Side-chain replacements in a minibinder against a Microvirus nonstructural protein

The site on this nonstructural protein from Microvirus sp. posed a problem of mixed chemistry. Aliphatic and aromatic side chains from strands, loops and a helix lay among charged groups and backbone atoms able to form hydrogen bonds. A binder had to cover the nonpolar surface without depriving the polar groups of partners. All structures and changes in binding described here were computed, and none was checked by experiment.

Target sequence: MKTNVYSIYDIIMKTYSLPFYAIHDAHAKRICADLVQRGEGTTVYDHPEDHDLYFLGVYDDHTGLISPEHHPEFVQHLSDYIIPREVKDNE

Starting binder, 89 residues: SEEEELKYFVRLLQLIIKTAEAYKNNPSDRAEFRVILKSQLEYLLEYLPDLISEEDIEEVKEKYKNKDSIEAYIEGLKELLEKLEEKLS

A model of the two together, with the target as the first chain:
């Protein structure tokens, strides 16, 4: 069976986070939006502008390989999930 | 097919749970991993309505209701896996 694998790249630290499975890009994007909007205690929440979502590939559990073995594919800037909180509180 | 869809989600849940079990005692990135795990579980509950009943969804949610921990989300994932496995049998 084949499963999509994603990671979040920290532009400042130049590191990828622990990879995670998701059904597809839309699911992975929802996870990132949750981190930005509701992920208190994480650097993603504190500095979403420093993080990008990448697609790492498709994991095949019969071979143990992630394909393609090319570069991670850019998906989304996490700054795109920032919601202005102060404006919403007192209108 | 429904059987192929069920097999896909059963295997996906097994992979997510195995990863979470491996990392639940690891101090690195625990906060980030906790949010990811919660979001994975909740999206699956929204994505699977044709495969599981609303009663089954509520039983899964009860496992982590008012709890915000990796351990609670693992319990929710295991409950969901059990319900999908029952439909394959």
């Amino acid at each position: 069976m084949k499963t999509n694998v994603y990671s979040i790249y920290d532009i400042i630290m130049k590191t990828y986070s622990l990879p995670f499975y998701a059904i597809h890009d839309a699911h992975a994007k929802r996870i990132c939006a949750d981190l930005v909007q509701r992920g208190e205690g994480t650097t993603v929440y504190d500095h979403p502008e420093d993080h990008d979502l990448y697609f790492l590939g498709v994991y095949d559990d019969h071979t143990g390989l992630i394909s393609p073995e090319h570069h991670p594919e850019f998906v989304q800037h996490l700054s795109d999930y920032i919601i202005p909180r102060e404006v919403k509180d007192n209108e | 097919s429904e059987e192929e869809e069920l097999k896909y989600f059963v295997r996906l849940l097994q992979l997510i749970i195995k990863t979470a079990e491996a990392y639940k005692n690891n101090p690195s990135d625990r906060a980030e991993f906790r949010v990811i795990l919660k979001s994975q579980l909740e999206y699956l509950l929204e994505y699977l309505p044709d495969l599981i009943s609303e009663e089954d969804i509520e039983e899964v949610k009860e496992k982590y209701k008012n709890k915000d921990s990796i351990e609670a989300y693992i319990e929710g994932l295991k409950e969901l896996l059990e319900k999908l496995e029952e439909k394959l049998s």

The binder met the target with two helices. Helix 1 lay against the target's Met1, Leu18 and Tyr21, while helix 2 ran along the target helix bearing Arg30, Ile31, Asp34 and Leu35. Each mutant carried two replacements in the binder and was compared with the parent, meaning the best design up to that point.

1. Leu15→Met with Asp29→Trp was predicted to leave binding essentially unchanged. Methionine, nonpolar like leucine, kept the contacts with target Tyr21 and Tyr59 and added Thr3. Trp29 lay against target Ser17 and Leu18, where aspartate had only grazed Leu18. The extra packing brought no net benefit, and the parent was retained.

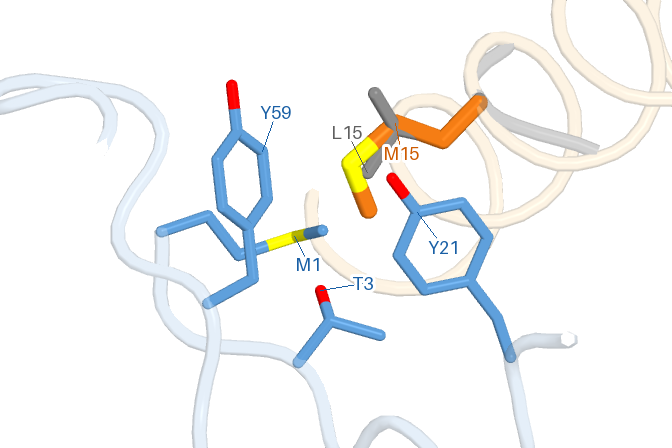
Leu15→Met beside target Met1, Thr3, Tyr21 and Tyr59, with the old side chain gray, the new one orange and the target's residues blue. These views use one predicted model apiece and draw its polar contacts as dashes; the description keeps to bonds found in a majority of the models.

2. Lys7→Arg and Ala31→Leu together had little predicted effect on the stability of the complex. Either basic residue at position 7 merely brushed target Met1. Leucine reached the target loop at Gly41 and Thr42 more fully than alanine had, but the pair offered no reason to change the parent.

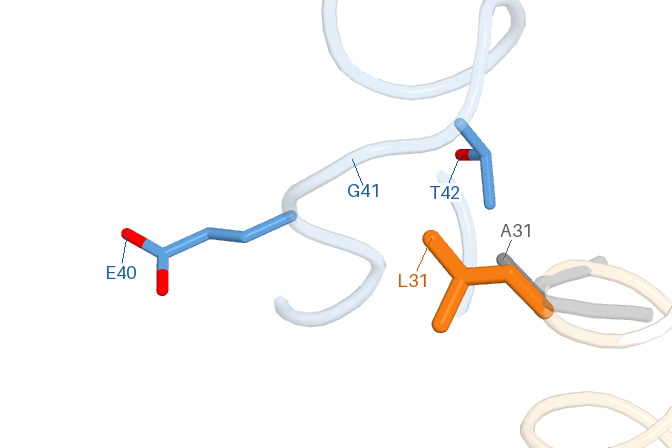
Ala31→Leu beside target Glu40, Gly41 and Thr42.

3. The mutant carrying Thr19→Gln and Pro49→Gly was predicted to bind more strongly. Threonine had scarcely reached target Tyr21, whereas the longer glutamine formed a hydrogen bond to the backbone of target Pro19. Binder Leu15 also gained target Thr3, and binder Phe33 gained Leu18. Position 49 made no lasting contact in either form, so the hydrogen bond was the likelier explanation, although an indirect effect of glycine remained possible. This mutant became the parent.

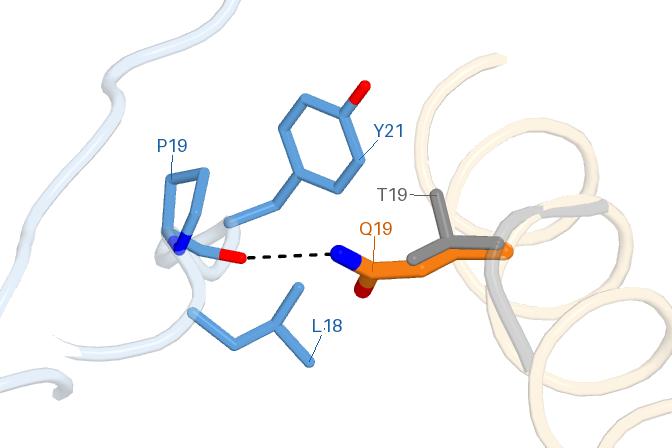
Thr19→Gln beside target Leu18, Pro19 and Tyr21.

4. Lys7→Gly with Gln19→Tyr was predicted to weaken binding. Tyrosine still bonded to the backbone of target Pro19 and added packing on Leu18, while Gly7 lost a marginal contact with target Met1. These contacts did not readily explain the decline; glycine's flexibility may have loosened helix 1. The mutant was discarded.

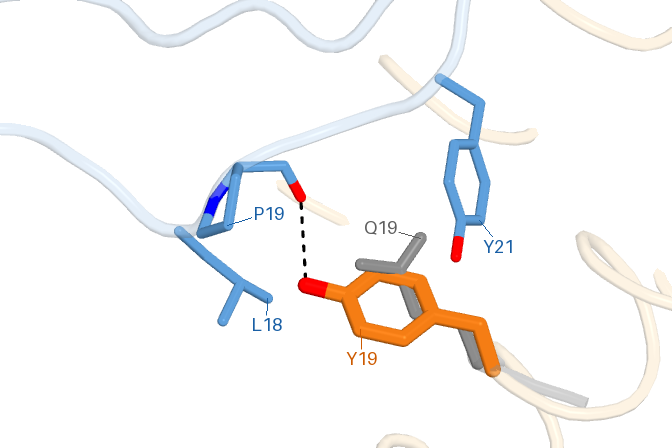
Gln19→Tyr beside target Leu18, Pro19 and Tyr21.

5. Combining Phe9→Val with Ala31→Gln made no clear difference to predicted binding, and the parent stayed. The shorter valine lost phenylalanine's contact with target Ile23, but binder Tyr8 took up packing there, perhaps compensating. Gln31, like alanine, only skimmed target Gly41 and Thr42.

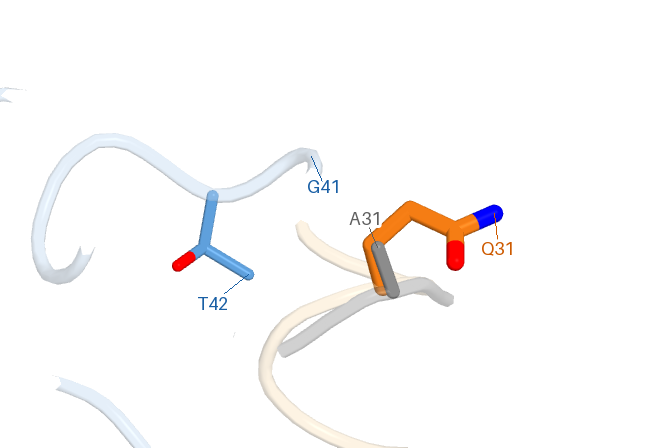
Ala31→Gln beside target Gly41 and Thr42.

6. With Leu15→Arg and Tyr43→Ser, the complex was predicted to be about as stable as before. Arginine still packed on target Tyr21 and Tyr59, and its charged end added a hydrogen bond to Thr3 and a salt bridge to Asp61. Serine gave up tyrosine's contacts with target Ile23 and His24, but touched Arg30 and hydrogen-bonded to His27. Gains and losses may have cancelled, and neither replacement was kept.

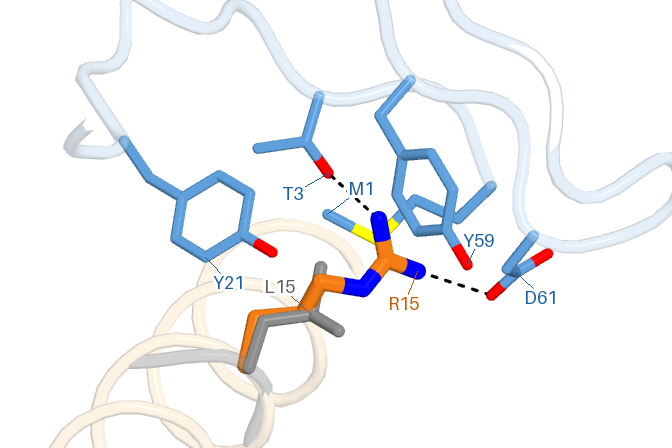
Leu15→Arg beside target Thr3, Tyr21, Tyr59 and Asp61.

7. Tyr23→Phe with Tyr43→Glu was predicted to destabilize the complex and was set aside. Phe23 packed on target Leu18 as tyrosine had. Glu43 formed a salt bridge with target Arg30, but lost Ile23 and His24 and came near the negatively charged Asp34. Since the Ser43 mutant had tolerated the same loss of packing, charge repulsion was a plausible cause.

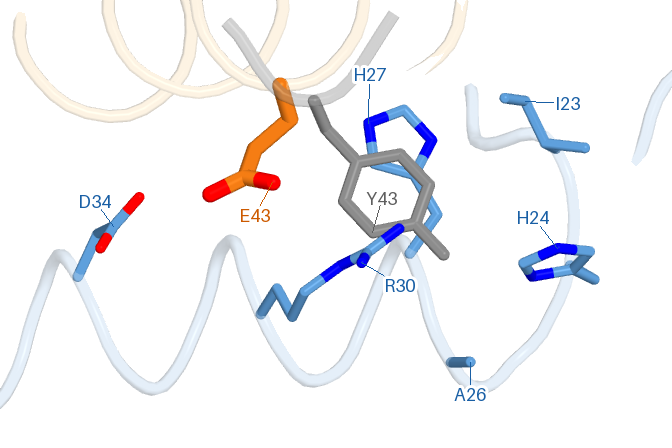
Tyr43→Glu beside target Ile23, His24, His27, Arg30 and Asp34.

8. Leu12→Trp and Val35→Ile left predicted binding much as it was. Where leucine had made only glancing contacts, tryptophan hydrogen-bonded to target Thr3 and packed on Tyr21, Ala22, Ile23 and His27. Ile35 kept valine's partners, target Asp34, Leu35 and Gly39. However, binder Leu15, Gln40 and Leu44 each lost a contact, suggesting that the large ring gained its place at their expense. The parent stood.

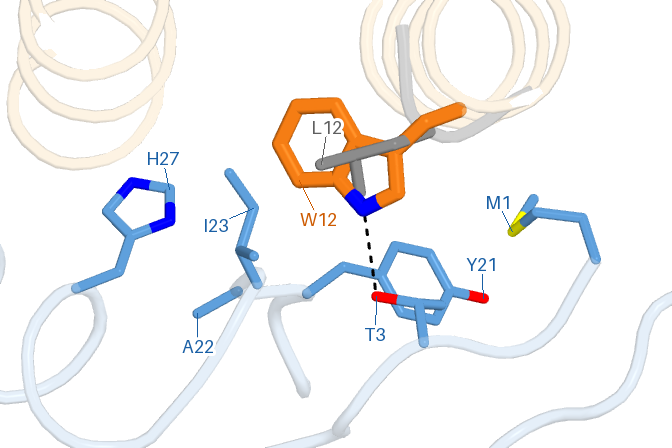
Leu12→Trp beside target Thr3, Tyr21, Ala22, Ile23 and His27.

9. For Tyr8→Thr with Tyr47→Phe, the prediction was weaker binding. Threonine hardly reached target Met1, against which tyrosine had rested, while Phe47 preserved the packing on target Ile23. Uncovering the methionine was the more evident cost, though the missing hydroxyl at position 47 could also have mattered. Both tyrosines were retained.

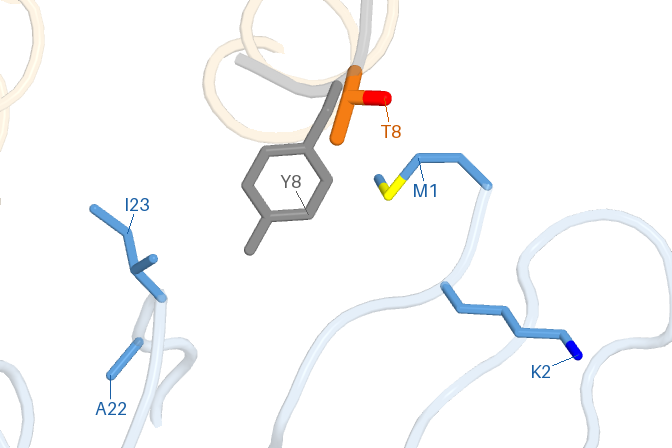
Tyr8→Thr beside target Met1, Lys2, Ala22 and Ile23.

10. Arg11→Pro with Ile36→Val was predicted neither to stabilize nor to destabilize the complex appreciably. Proline still touched target Met1 but lost arginine's salt bridge to Asp61, which thus appeared dispensable. Valine, one carbon smaller than isoleucine, still met target Phe20, Ile31 and Leu35. The parent was unchanged.

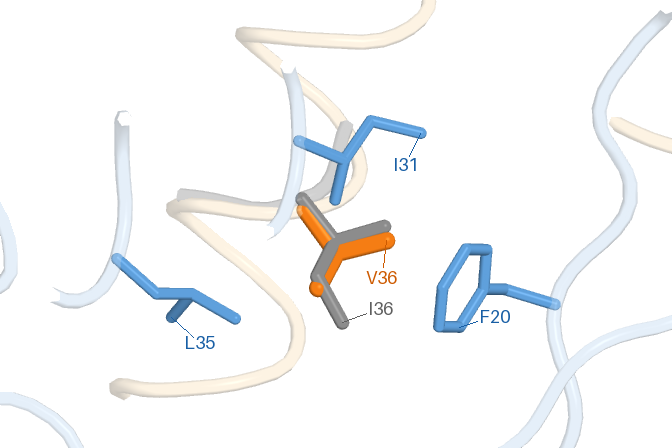
Ile36→Val beside target Phe20, Ile31 and Leu35.

11. Leu15→Pro with Ala31→Leu was predicted to weaken binding greatly and was dropped. Proline kept only target Tyr21, losing Thr3 and Tyr59, and it lacked the amide hydrogen that a helix normally uses for backbone bonding. Leu31 touched target Gly41 and had been tolerated in mutant 2, so Pro15 was probably responsible.

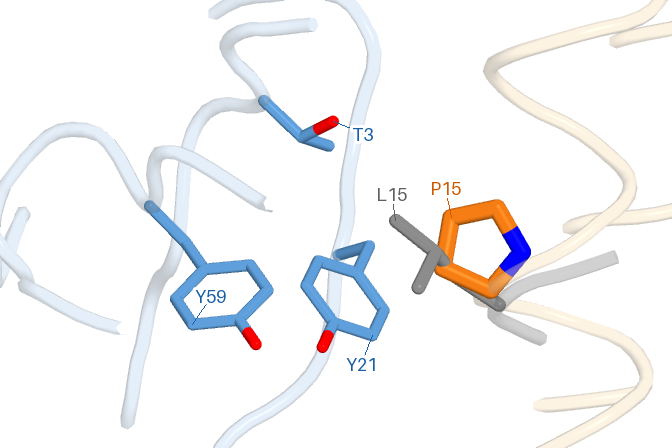
Leu15→Pro beside target Thr3, Tyr21 and Tyr59.

12. Predicted binding hardly moved with Ile16→Leu and Ala31→Gln, and the parent remained. Leucine packed on target Tyr21 just as its isomer had, suggesting that either branching pattern suited the aromatic ring. Gln31 again lay at the margin of target Gly41 and Thr42.

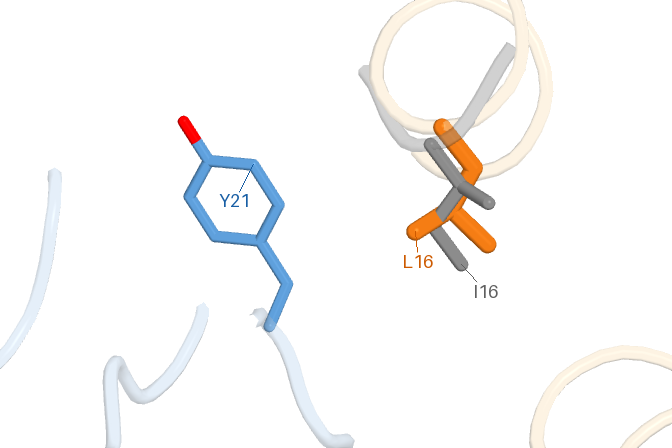
Ile16→Leu beside target Tyr21.

13. Glu32→Phe with Ile36→Val was predicted to stabilize the complex. Glutamate had placed a charged side chain against nonpolar target Leu35; phenylalanine kept that contact and extended to Ile8 and Ser17. Val36 held target Phe20 and Ile31 but no longer Leu35. Because valine had brought no evident gain in mutant 10, the better chemical match of Phe32 was the probable source. Both replacements passed into the new parent.

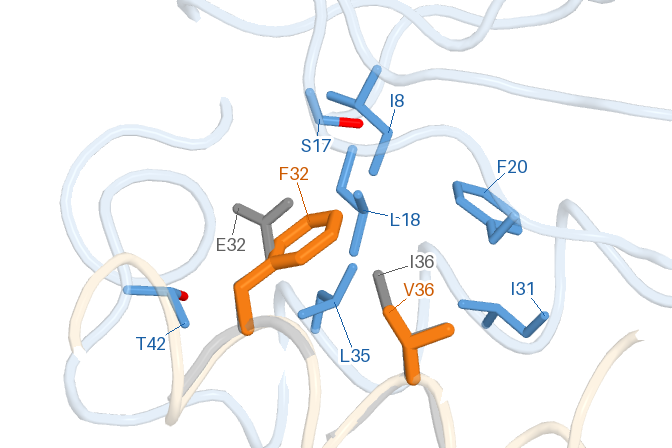
Glu32→Phe and Ile36→Val beside target Ile8, Ser17, Leu18, Phe20, Ile31 and Leu35.

14. Leu15→Phe with Val35→Ala was predicted to reduce binding strength. Phenylalanine kept leucine's partners and added target Met1 and Asp61. Alanine, however, lost target Asp34 and only brushed Leu35 and Gly39, while binder Gln40 and Tyr43 lost target His27 and His24, respectively. Either a gap at position 35 or crowding at 15 could have been the cause. The mutant was not kept.

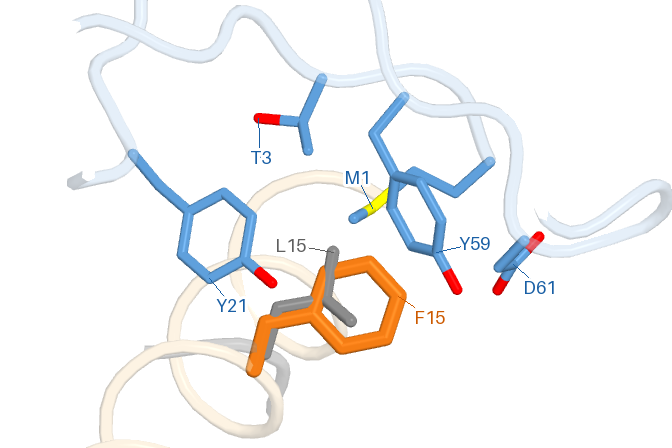
Leu15→Phe beside target Met1, Thr3, Tyr21, Tyr59 and Asp61.

15. A less stable complex was predicted for Leu12→Ile with Glu46→Lys, so the parent was retained. Ile12 packed more closely than leucine, against target Thr3, Tyr21 and Ala22. At position 46, though, a salt bridge with target Arg30 gave way to two neighboring positive charges, which probably outweighed that packing.

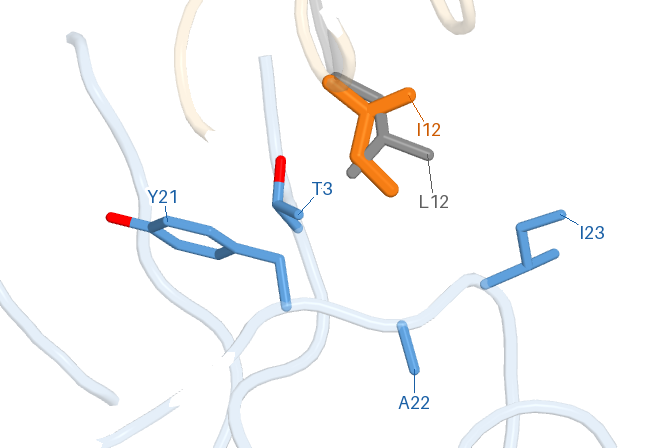
Leu12→Ile beside target Thr3, Tyr21, Ala22 and Ile23.

16. Gln40→Arg with Glu46→Leu was predicted to destabilize the complex severely and was discarded. Arginine preserved glutamine's hydrogen bond to the backbone of target Tyr21 but lost its packing on His27 and Ile31. Leu46 abandoned the salt bridge to target Arg30. Binder Leu15, Ile16 and Phe32 also lost contacts, suggesting a disturbance across both helices.

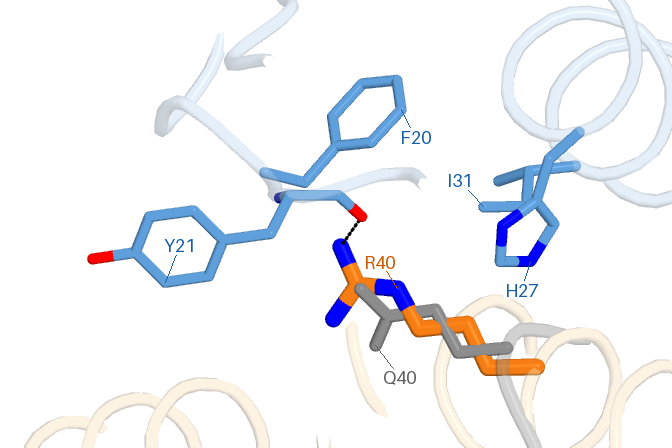
Gln40→Arg beside target Phe20, Tyr21, His27 and Ile31.

17. Ala31→Phe with Glu46→Leu was predicted to weaken binding and was not carried forward. Phenylalanine touched only target Gly41, as the parent's alanine did, and Leu46 again left target Arg30 without its acidic partner. The lost salt bridge was the likely cost. The decline was smaller than in mutant 16, which pointed to an additional penalty from Arg40 there.

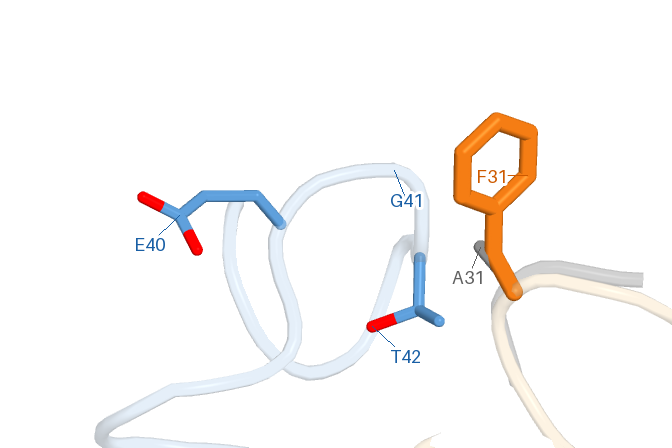
Ala31→Phe beside target Glu40, Gly41 and Thr42.

18. Much weaker binding was predicted for Phe33→Tyr with Gln40→Arg. Tyr33 lost the contact with target Leu18. This time arginine packed on target His27 and Ile31 but missed the Tyr21 backbone, and binder Ile16 again lost Tyr21. In neither mutant had arginine reproduced both roles of glutamine, suggesting that it was too long or too highly charged for this space. The parent stayed.

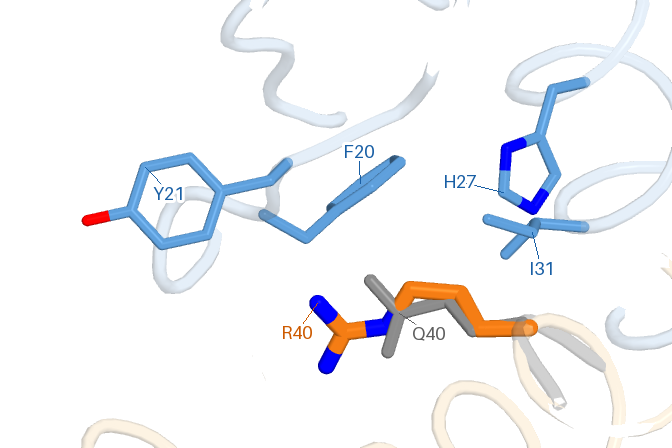
Gln40→Arg beside target Phe20, Tyr21, His27 and Ile31.

19. Arg11→Ala with Phe33→Leu was predicted to strengthen binding. Alanine kept target Met1 while giving up the Asp61 salt bridge, and leucine still packed on target Leu18. Binder Gln19 and Phe32 now reached Leu18 too, and binder Lys7 met Met1, although contacts with target His24 and His27 were lost. The smaller side chains may have let their neighbors settle closer, but their separate contributions were unresolved. Both were kept.

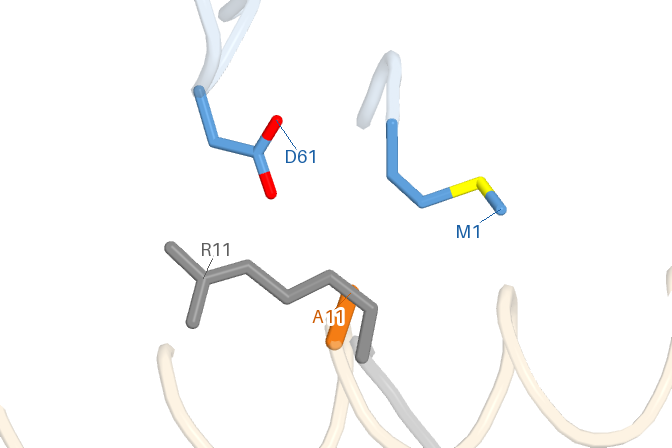
Arg11→Ala beside target Met1 and Asp61.

Mutant 19 was the best design overall. It carried Arg11→Ala, Thr19→Gln, Glu32→Phe, Phe33→Leu, Ile36→Val and Pro49→Gly, had a confidently modelled interface, and was predicted to bind far more strongly than the starting binder.

Final binder: SEEEELKYFVALLQLIIKQAEAYKNNPSDRAFLRVVLKSQLEYLLEYLGDLISEEDIEEVKEKYKNKDSIEAYIEGLKELLEKLEEKLS

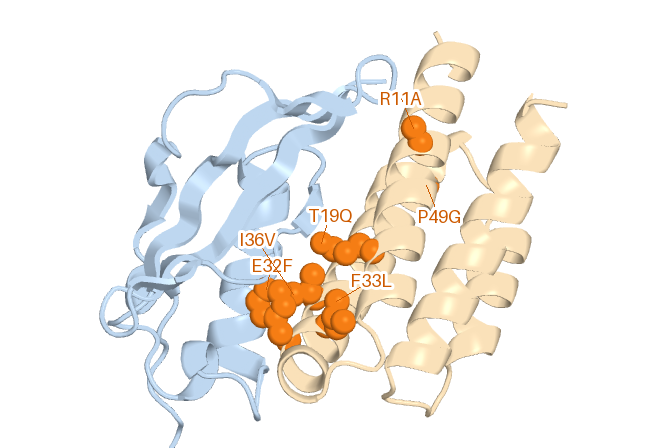
The whole final complex, with the target pale blue, the binder pale orange and side chains that differ from the start as orange spheres.

The predictions favored a nonpolar face over target Leu18, Phe20, Ile31 and Leu35, supplied by binder Phe32, Leu33 and Val36, with valine or isoleucine at 35. Target Tyr21 and Tyr59 suited a long side chain at binder position 15, supported by an aliphatic residue at 16 against Tyr21. Binder Tyr43, Leu44 and Tyr47 covered target Ile23. Among the polar groups, the predictions favored glutamines at binder positions 19 and 40, bonded to the target backbone at Pro19 and Tyr21, and Glu46 opposite target Arg30, although that salt bridge was not evident in the final model. Position 11 needed no charge, and enlarging 31 brought no evident gain.

Read with the caution that replacements always came in pairs, the predictions argued most strongly against proline at binder position 15 and arginine at 40. They also disfavored an acid at 43 near target Asp34, loss of the acid at 46, glycine at 7, and smaller side chains at 8 or 35.